# Side-chain swaps in a nanobody against a bacterial peptidoglycan endopeptidase

The site on this bacterial peptidoglycan endopeptidase posed a mixed chemical problem. Acidic and basic side chains lay among hydrophobic patches and exposed backbone, so a binder had to cover nonpolar surface while accommodating charges of both signs.

Target sequence: MSNDAVDRARSLIGTRFRAQGRDPQLGLDCLGLAMIAHCIDGAKIRRDYRLSGDHRRELMAGLASGFRRVPPSQQRAGDLMLIRVATDQYHLAVRTPAGFVHADARRGVVETPGPPAWSVVATYRRRVRAIRGNS

Starting nanobody: QVQLQESGGGLVQAGGSLRLSCAASGSNGTFIMAGWYRQAPGKQREFVAISYQEFTIYAGSVKGRFTISRDNAKNTVYLQMNSLEPEDTAVYYCNVMQNDVDYWGQGTQVTVSA

The predicted pose of the binder on its target:
């Protein structure tokens, strides 16, 4: 189940970066990547370009119904990492077995080996019930 | 309670085509995501194609050969597979997501002979 998010994230490697990008053919930002990897309903995520300075709180509130927070020490492949890259600047990445997939402003969507160079301030695990068919 | 039923699998010679169908029953709404995954003997399950909202994404190994589509009126997801190769041999699973529930079919076997 968590491997599905890894597979979807890896399928997006090579997608160009685009601020506010949600279309994998035109470009993605870190939120667009996370939304596809975890099949997040776009109606639950902000669409307002005039976000206040505390946009991290609003972003996480929009994700809350679909994820639970886990300690960073317990993260596993597929988890969504919230990374602080500067004061009041945050990035989202998908944990993989080899490292993480993220939308880099210069390189587009890439997988970087090993742990992020910045502090992981929160880790989120997709809250999805998996139901297999019987026959 | 969504249930998925795949059909359309079978045996085909390399270069041939198959069309997989995945009929969803018990649904009352559209799926945020519908997709196809496959698992070959001795390998982990891998993504093949997803339809997410109005966008489609394909695994690199099938891009240009496979096409995912939906018929929302029939709650059915399709995978058109063209130019099949022996490496496409696998059990193909339909997957949909609705209301944070991830539904899986039981799979349909696709076998591509040389």
């Amino acid at each position: 189940m968590s491997n599905d998010a890894v597979d979807r994230a890896r399928s997006l490697i090579g997608t160009r970066f685009r601020a506010q990008g949600r279309d994998p053919q035109l470009g993605l930002d870190c939120l667009g990547l996370a939304m596809i990897a975890h099949c997040i309903d776009g109606a639950k995520i902000r669409r307002d370009y005039r976000l206040s300075g505390d946009h991290r709180r609003e972003l996480m509130a929009g994700l809350a119904s679909g994820f639970r927070r886990v300690p960073p020490s317990q993260q596993r492949a597929g988890d969504l990492m919230l990374i602080r890259v500067a004061t009041d600047q945050y990035h989202l990445a998908v944990r993989t077995p080899a490292g993480f997939v993220h939308a880099d402003a210069r390189r587009g969507v890439v997988e970087t080996p090993g742990p992020p160079a910045w502090s992981v301030v929160a880790t989120y695990r997709r809250r999805v019930r998996a139901i297999r068919g019987n026959s | 309670q969504v249930q998925l039923q795949e059909s359309g699998g079978g045996l085909v010679q390399a270069g041939g085509s198959l069309r997989l169908s995945c009929a969803a029953s018990g649904s009352n709404g559209t799926f945020i995501m519908a997709g196809w995954y496959r698992q070959a003997p001795g390998k982990q399950r891998e993504f093949v194609a997803i339809s997410y909202q109005e966008f489609t994404i394909y695994a690199g190994s099938v891009k240009g050969r496979f096409t995912i589509s939906r018929d929302n009126a029939k709650n059915t997801v399709y995978l058109q597979m063209n130019s099949l190769e022996p490496e496409d041999t696998a059990v193909y699973y339909c997957n949909v997501m609705q209301n944070d529930v991830d539904y899986w079919g039981q799979g349909t076997q696709v076998t591509v002979s040389a």

Residues are numbered sequentially along each chain, not by an antibody scheme. All structures and binding outcomes here came from prediction rather than experiment. Each trial applied one or more swaps to the incumbent, the best design up to that point.

## Y52F + F55M + D102E

The Y52F + F55M + D102E variant was predicted to bind about as well as the starting design, which remained the incumbent. In CDR2, Phe52 lost tyrosine's hydrogen bond to the backbone of target Ile40, while Met55 still lay against target Asp23 and Pro24. In CDR3, Glu102 preserved the negative charge near target Asp4, presumably leaving that repulsion unresolved.

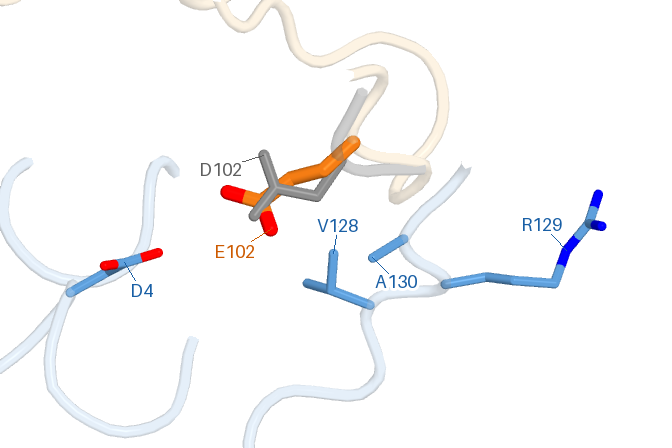
D102E beside target Asp4, Val128, Arg129 and Ala130, with the old side chain gray, the new one orange and target residues blue. Dashes in these pictures mark polar contacts in a single prediction; only those that persist from model to model count as bonds in the text.

## D102L

With D102L, the modelled interaction gained strength, and the variant became the incumbent. Leu102 kept the backbone hydrogen bonds to target Arg129 and Ile131 but carried no charge to oppose target Asp4. Since it also gave up aspartate's packing against target Val128 and Ala130, relief of repulsion was the likelier explanation.

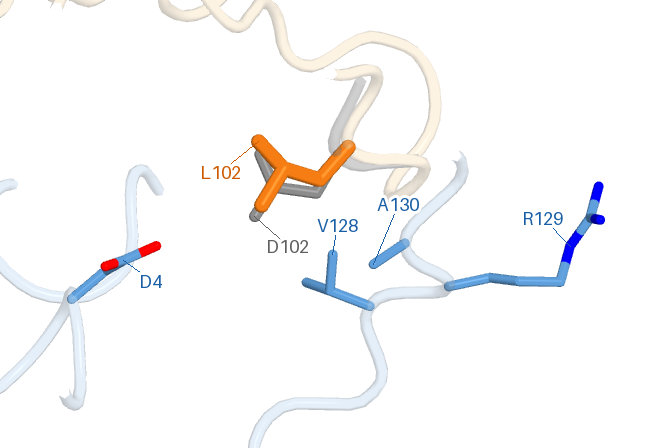
D102L with target Asp4, Val128, Arg129 and Ala130.

## I50R + I57V + Y103S

The computed verdict on I50R + I57V + Y103S was strongly detrimental. No reliable pose emerged, so the new contacts were unknown. Binder Ile50 had rested against target Arg8, Ile57 against target Leu12 and Ile36, and Tyr103 against target Ile131. An arginine facing Arg8 could have been repelled, but the swaps were not separated.

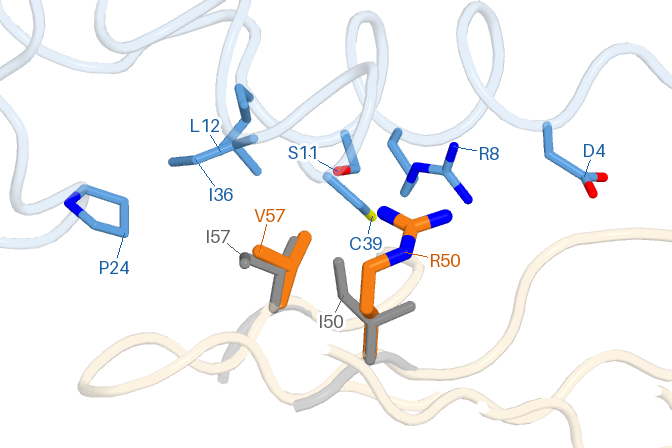
I50R and I57V superposed on the incumbent's pose, near target Arg8, Leu12 and Ile36.

## Y52F + Y103L

For Y52F + Y103L, the predicted binding outlook was negative. Leu103 still touched target Ile131, but Phe52 lost both the hydrogen bond and the packing with target Ile40. The binder's framework also lost contacts, Tyr37 with target Asp4 and Arg8, and Phe47 with target Asp7. New contacts elsewhere apparently did not compensate.

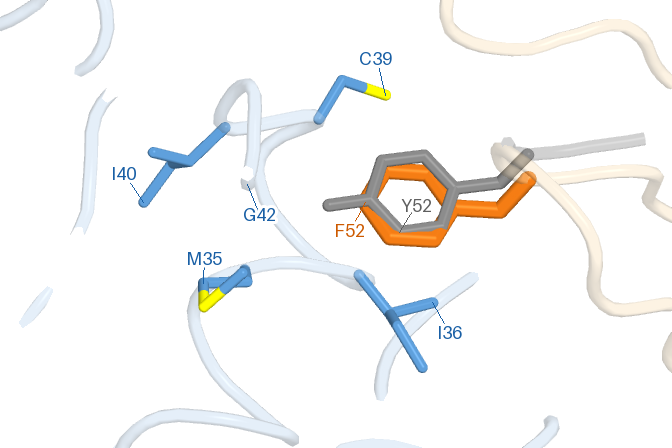
Y52F with target Met35, Ile36, Cys39 and Ile40.

## Q53E + M97Q + D100E

After Q53E + M97Q + D100E, the complex was expected to form more readily, and all three swaps were carried forward. In CDR2, Glu53 retained a hydrogen bond to the backbone of target Gly42. In CDR3, Gln97 exchanged methionine's packing for a hydrogen bond to the backbone of target Cys39. The incumbent's Asp100 had formed a salt bridge with target Arg126, whereas the longer Glu100 also reached target Lys44 and touched Gly66. Either polar gain could have contributed.

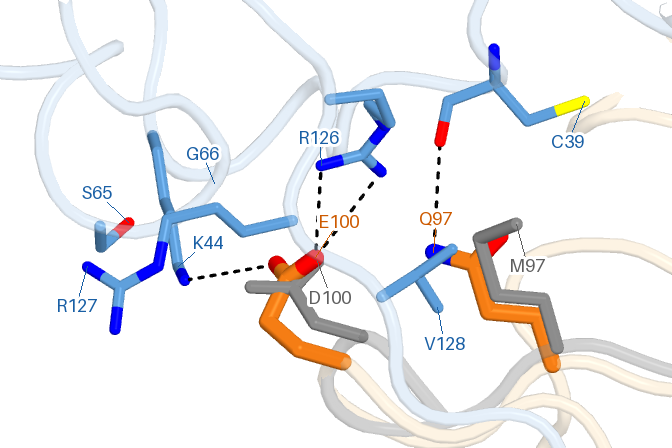
D100E and M97Q with target Cys39, Lys44, Gly66 and Arg126.

## Y52F

Under Y52F alone, predicted affinity fell sharply. Phe52 packed against the same target residues as tyrosine, namely Met35, Ile36, Cys39 and Ile40, but could not hydrogen-bond to the backbone of Met35 and Ile40. This isolated the hydroxyl as valuable. Its cost evidently depended on context, since the first trial had tolerated its removal alongside other swaps.

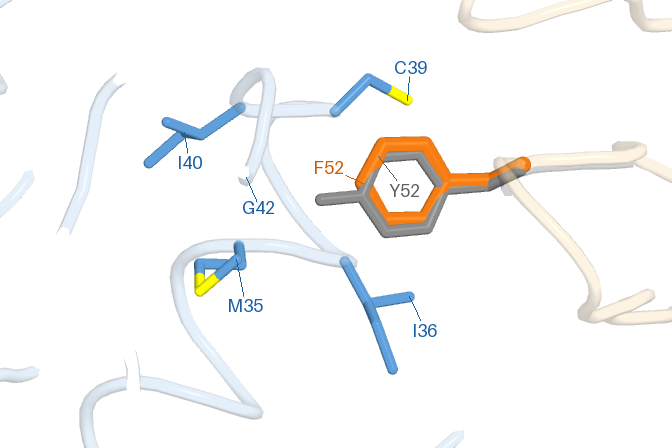
Y52F among target Met35, Ile36, Cys39 and Ile40.

## M33Q + I57L + V101D

The M33Q + I57L + V101D variant was predicted to be less able to bind. In CDR1, Gln33 still touched target Cys39, and in CDR3, Asp101 gained a salt bridge to target Arg129. Leu57, however, moved from target Ile36 toward Arg8 and Ser11, and binder Gln97 lost its hydrogen bond to target Cys39. An added salt bridge thus did not guarantee improvement.

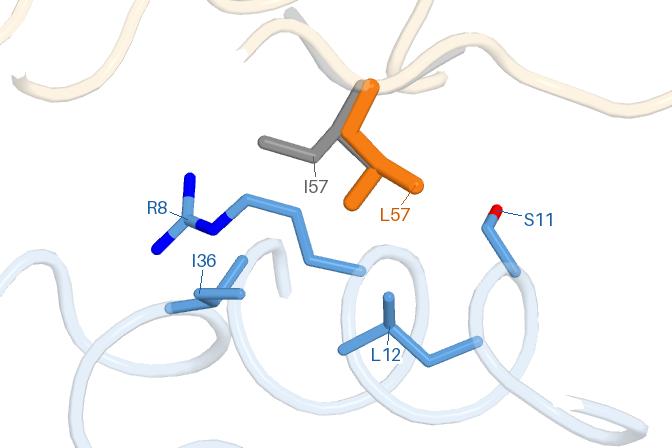
I57L with target Arg8, Ser11, Leu12 and Ile36.

## Y52M + F55S + I57Y

With Y52M + F55S + I57Y, the modelled interaction lost much of its strength. The binder could not be placed with confidence. These swaps removed the Tyr52 hydroxyl, took away the ring lying on target Arg22, Asp23 and Pro24, and added bulk beside target Leu12 and Ile36. Any of these could have unsettled CDR2.

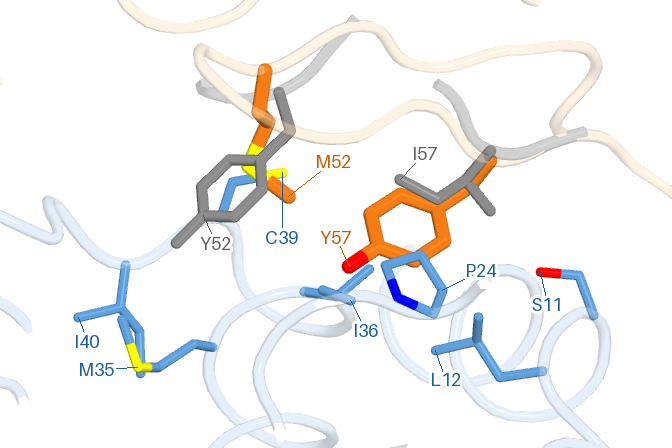
Y52M and I57Y superposed on the incumbent's pose, near target Leu12, Met35, Ile36 and Ile40.

## E100I

E100I was computed to be detrimental. Ile100 kept the backbone hydrogen bond to target Arg129 but lost the salt bridges to Lys44 and Arg126 and the contact with Gly66. Binder Gln97 also lost its bond to target Cys39. This single swap suggested that the basic patch favored a carboxylate over a hydrocarbon.

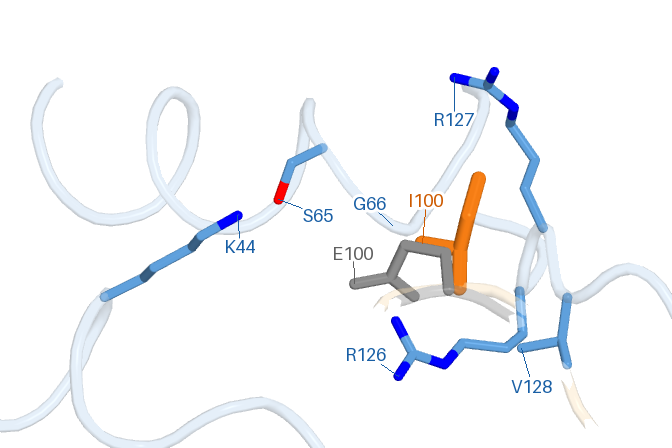
E100I with target Lys44, Gly66 and Arg126.

## M33S + I57V

The predicted outlook for M33S + I57V was positive, and this variant became the incumbent. Ser33 still touched target Cys39, while Val57 kept target Leu12 and released Ile36. Framework Phe47 gained contact with target Ser11. Smaller side chains may have let the binder settle more closely, although the contacts explained little and neither swap was tested alone.

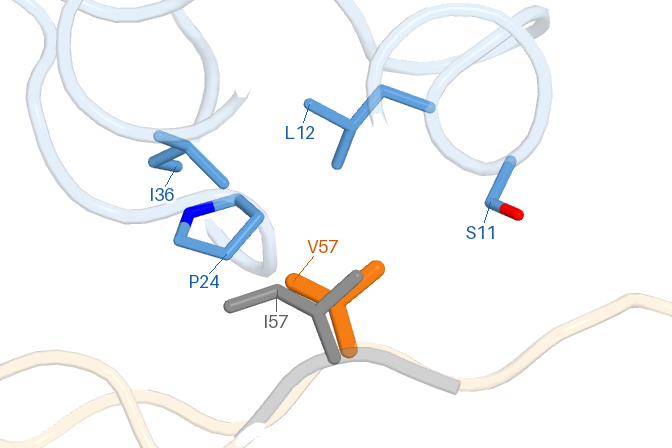
I57V with target Ser11, Leu12 and Ile36.

## S33T + I50G

Following S33T + I50G, the complex was expected to form far less readily. No dependable pose was obtained. Thr33 added a methyl group where serine had met target Cys39, and Gly50 removed the side chain that had supported target Arg8. That deletion, which could also have loosened the binder's backbone, was a plausible but unproven cause.

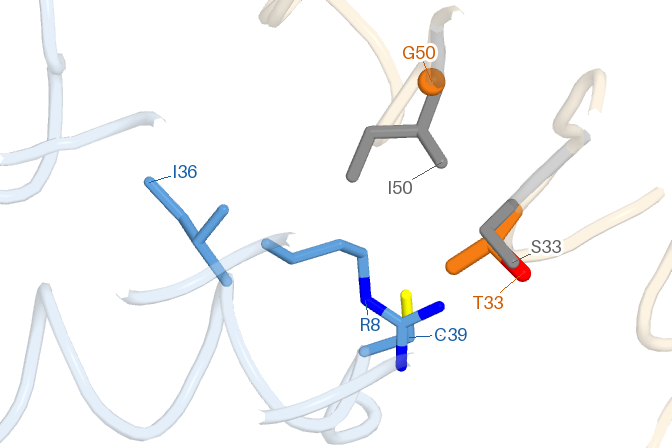
S33T and I50G superposed on the incumbent's pose, near target Arg8, Ile36 and Cys39.

## I32V + F55V

Under I32V + F55V, predicted affinity held roughly steady, and the incumbent was retained. In CDR1, Val32 still touched target Asp41. Val55 kept target Asp23 and Pro24 but lost Arg22, suggesting that an aromatic ring was dispensable here. Framework Gln44 gained contacts at the target's N-terminus, while binder Glu53 came near the like-charged target Asp41.

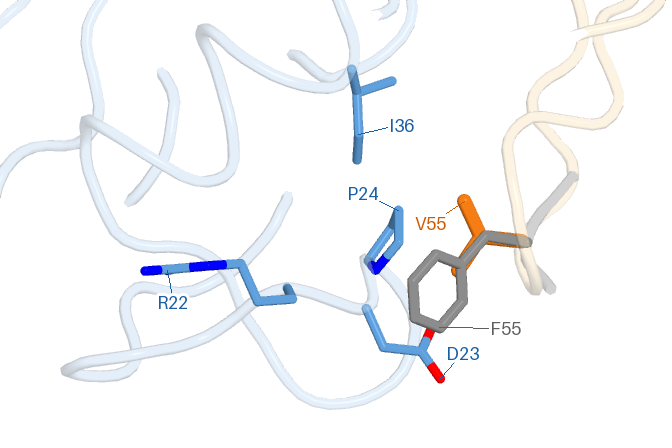
F55V with target Arg22, Asp23 and Pro24.

## Y52F + Y103W

The Y52F + Y103W variant was predicted to bind less well. Trp103 lay against target Ile131 as tyrosine had, with no new partner. Phe52 kept its packing but again forfeited the bond to the backbone of target Ile40, and binder Glu53 approached target Asp41. The decline was consistent with the hydroxyl's value, though Trp103 could have contributed.

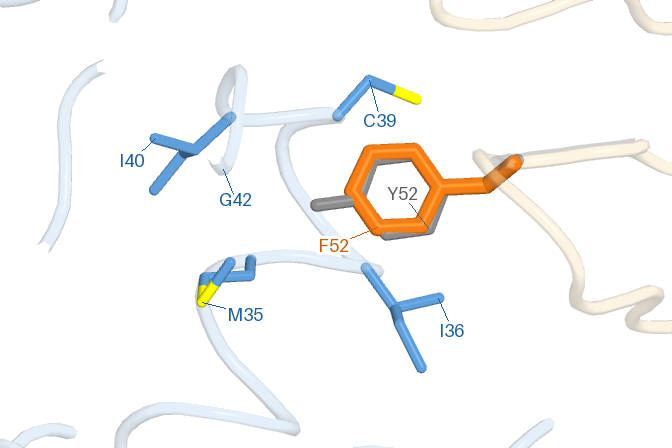
Y52F beside target Met35, Ile36, Cys39 and Ile40.

## I50Y

With I50Y, the modelled interaction weakened greatly. Ile50 had packed against target Arg8, whereas the tyrosine variant yielded no trustworthy pose. The ring may have been too large for that space. Together with the arginine and glycine variants, this suggested a need for a medium-sized aliphatic side chain, although only tyrosine was tested alone.

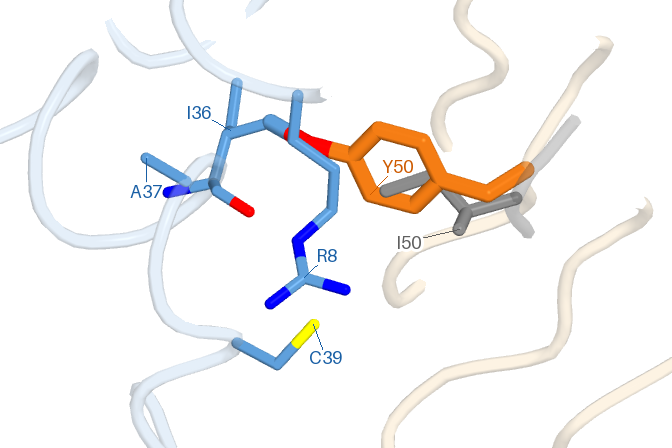
I50Y superposed near target Arg8, Ile36, Ala37 and Cys39.

## I32V + Y52D + L102Q

The computed effect of I32V + Y52D + L102Q was severely detrimental. The binder's position was left uncertain. Val32 had been tolerated earlier in another combination. Asp52 put a short, charged group where a ring had covered target Met35, Ile36, Cys39 and Ile40, and Gln102 put an amide where leucine now touched target Val128. Either could have mismatched these nonpolar surfaces.

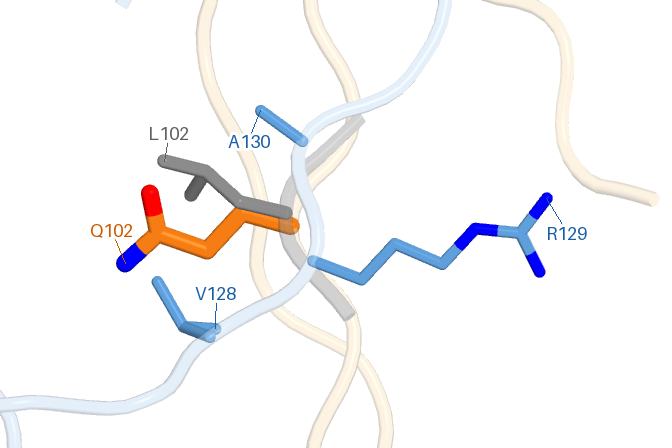
L102Q superposed on the incumbent's pose, near target Val128, Arg129 and Ala130.

## S33A + L102I

For S33A + L102I, the predicted outlook was neutral, and the incumbent stayed. Ala33 kept the contact with target Cys39, implying that serine's hydroxyl was not essential. Ile102 matched leucine's packing against target Val128 and its backbone bonds to Arg129 and Ile131. New contacts from binder Gln44 to target Met1 and Ser2 brought no evident advantage.

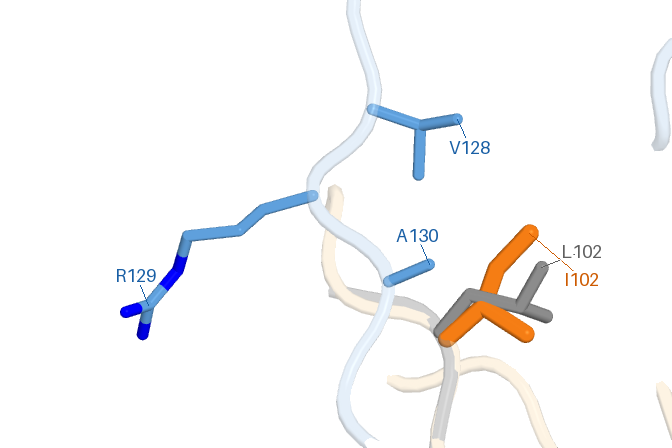
L102I with target Val128, Arg129 and Ala130.

## What the predictions favored

The best design carried M33S + Q53E + I57V + M97Q + D100E + D102L. It was predicted to bind far better than the starting nanobody, with a confidently modelled interface.

Final nanobody: QVQLQESGGGLVQAGGSLRLSCAASGSNGTFISAGWYRQAPGKQREFVAISYEEFTVYAGSVKGRFTISRDNAKNTVYLQMNSLEPEDTAVYYCNVQQNEVLYWGQGTQVTVSA

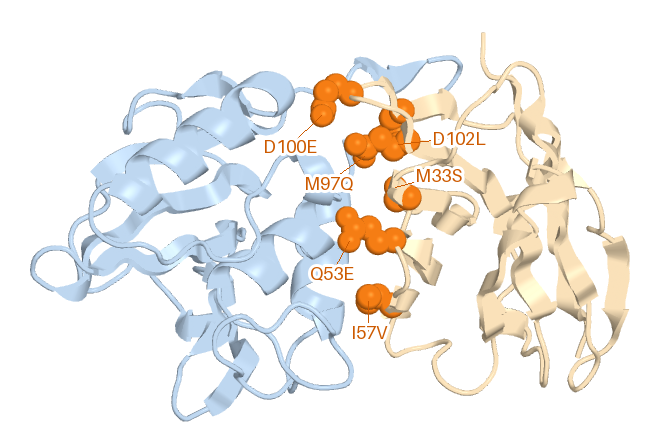
The whole final complex, with the target pale blue, the binder pale orange and side chains that differ from the start as orange spheres.

The predictions favored a CDR3 paired through its backbone with target Arg129 and Ile131. Along it, binder position 100 suited an acid, with glutamate reaching target Lys44 and Arg126, and position 102 suited leucine or isoleucine, uncharged near target Asp4. In CDR2, Tyr52 supplied both a ring for the hydrophobic patch and a hydroxyl for the target backbone, while Ile50 fitted against target Arg8. Framework Tyr37, Arg45 and Phe47 engaged the target's N-terminal region but were never varied.

Small residues at binder positions 33 and 57, and Glu53 and Gln97 bonding to the target backbone, were supported only in combination. Positions 32 and 55 appeared more permissive. The predictions argued against an acid at 102, a hydrocarbon at 100, loss of the hydroxyl at 52, and large changes of size or charge at 50.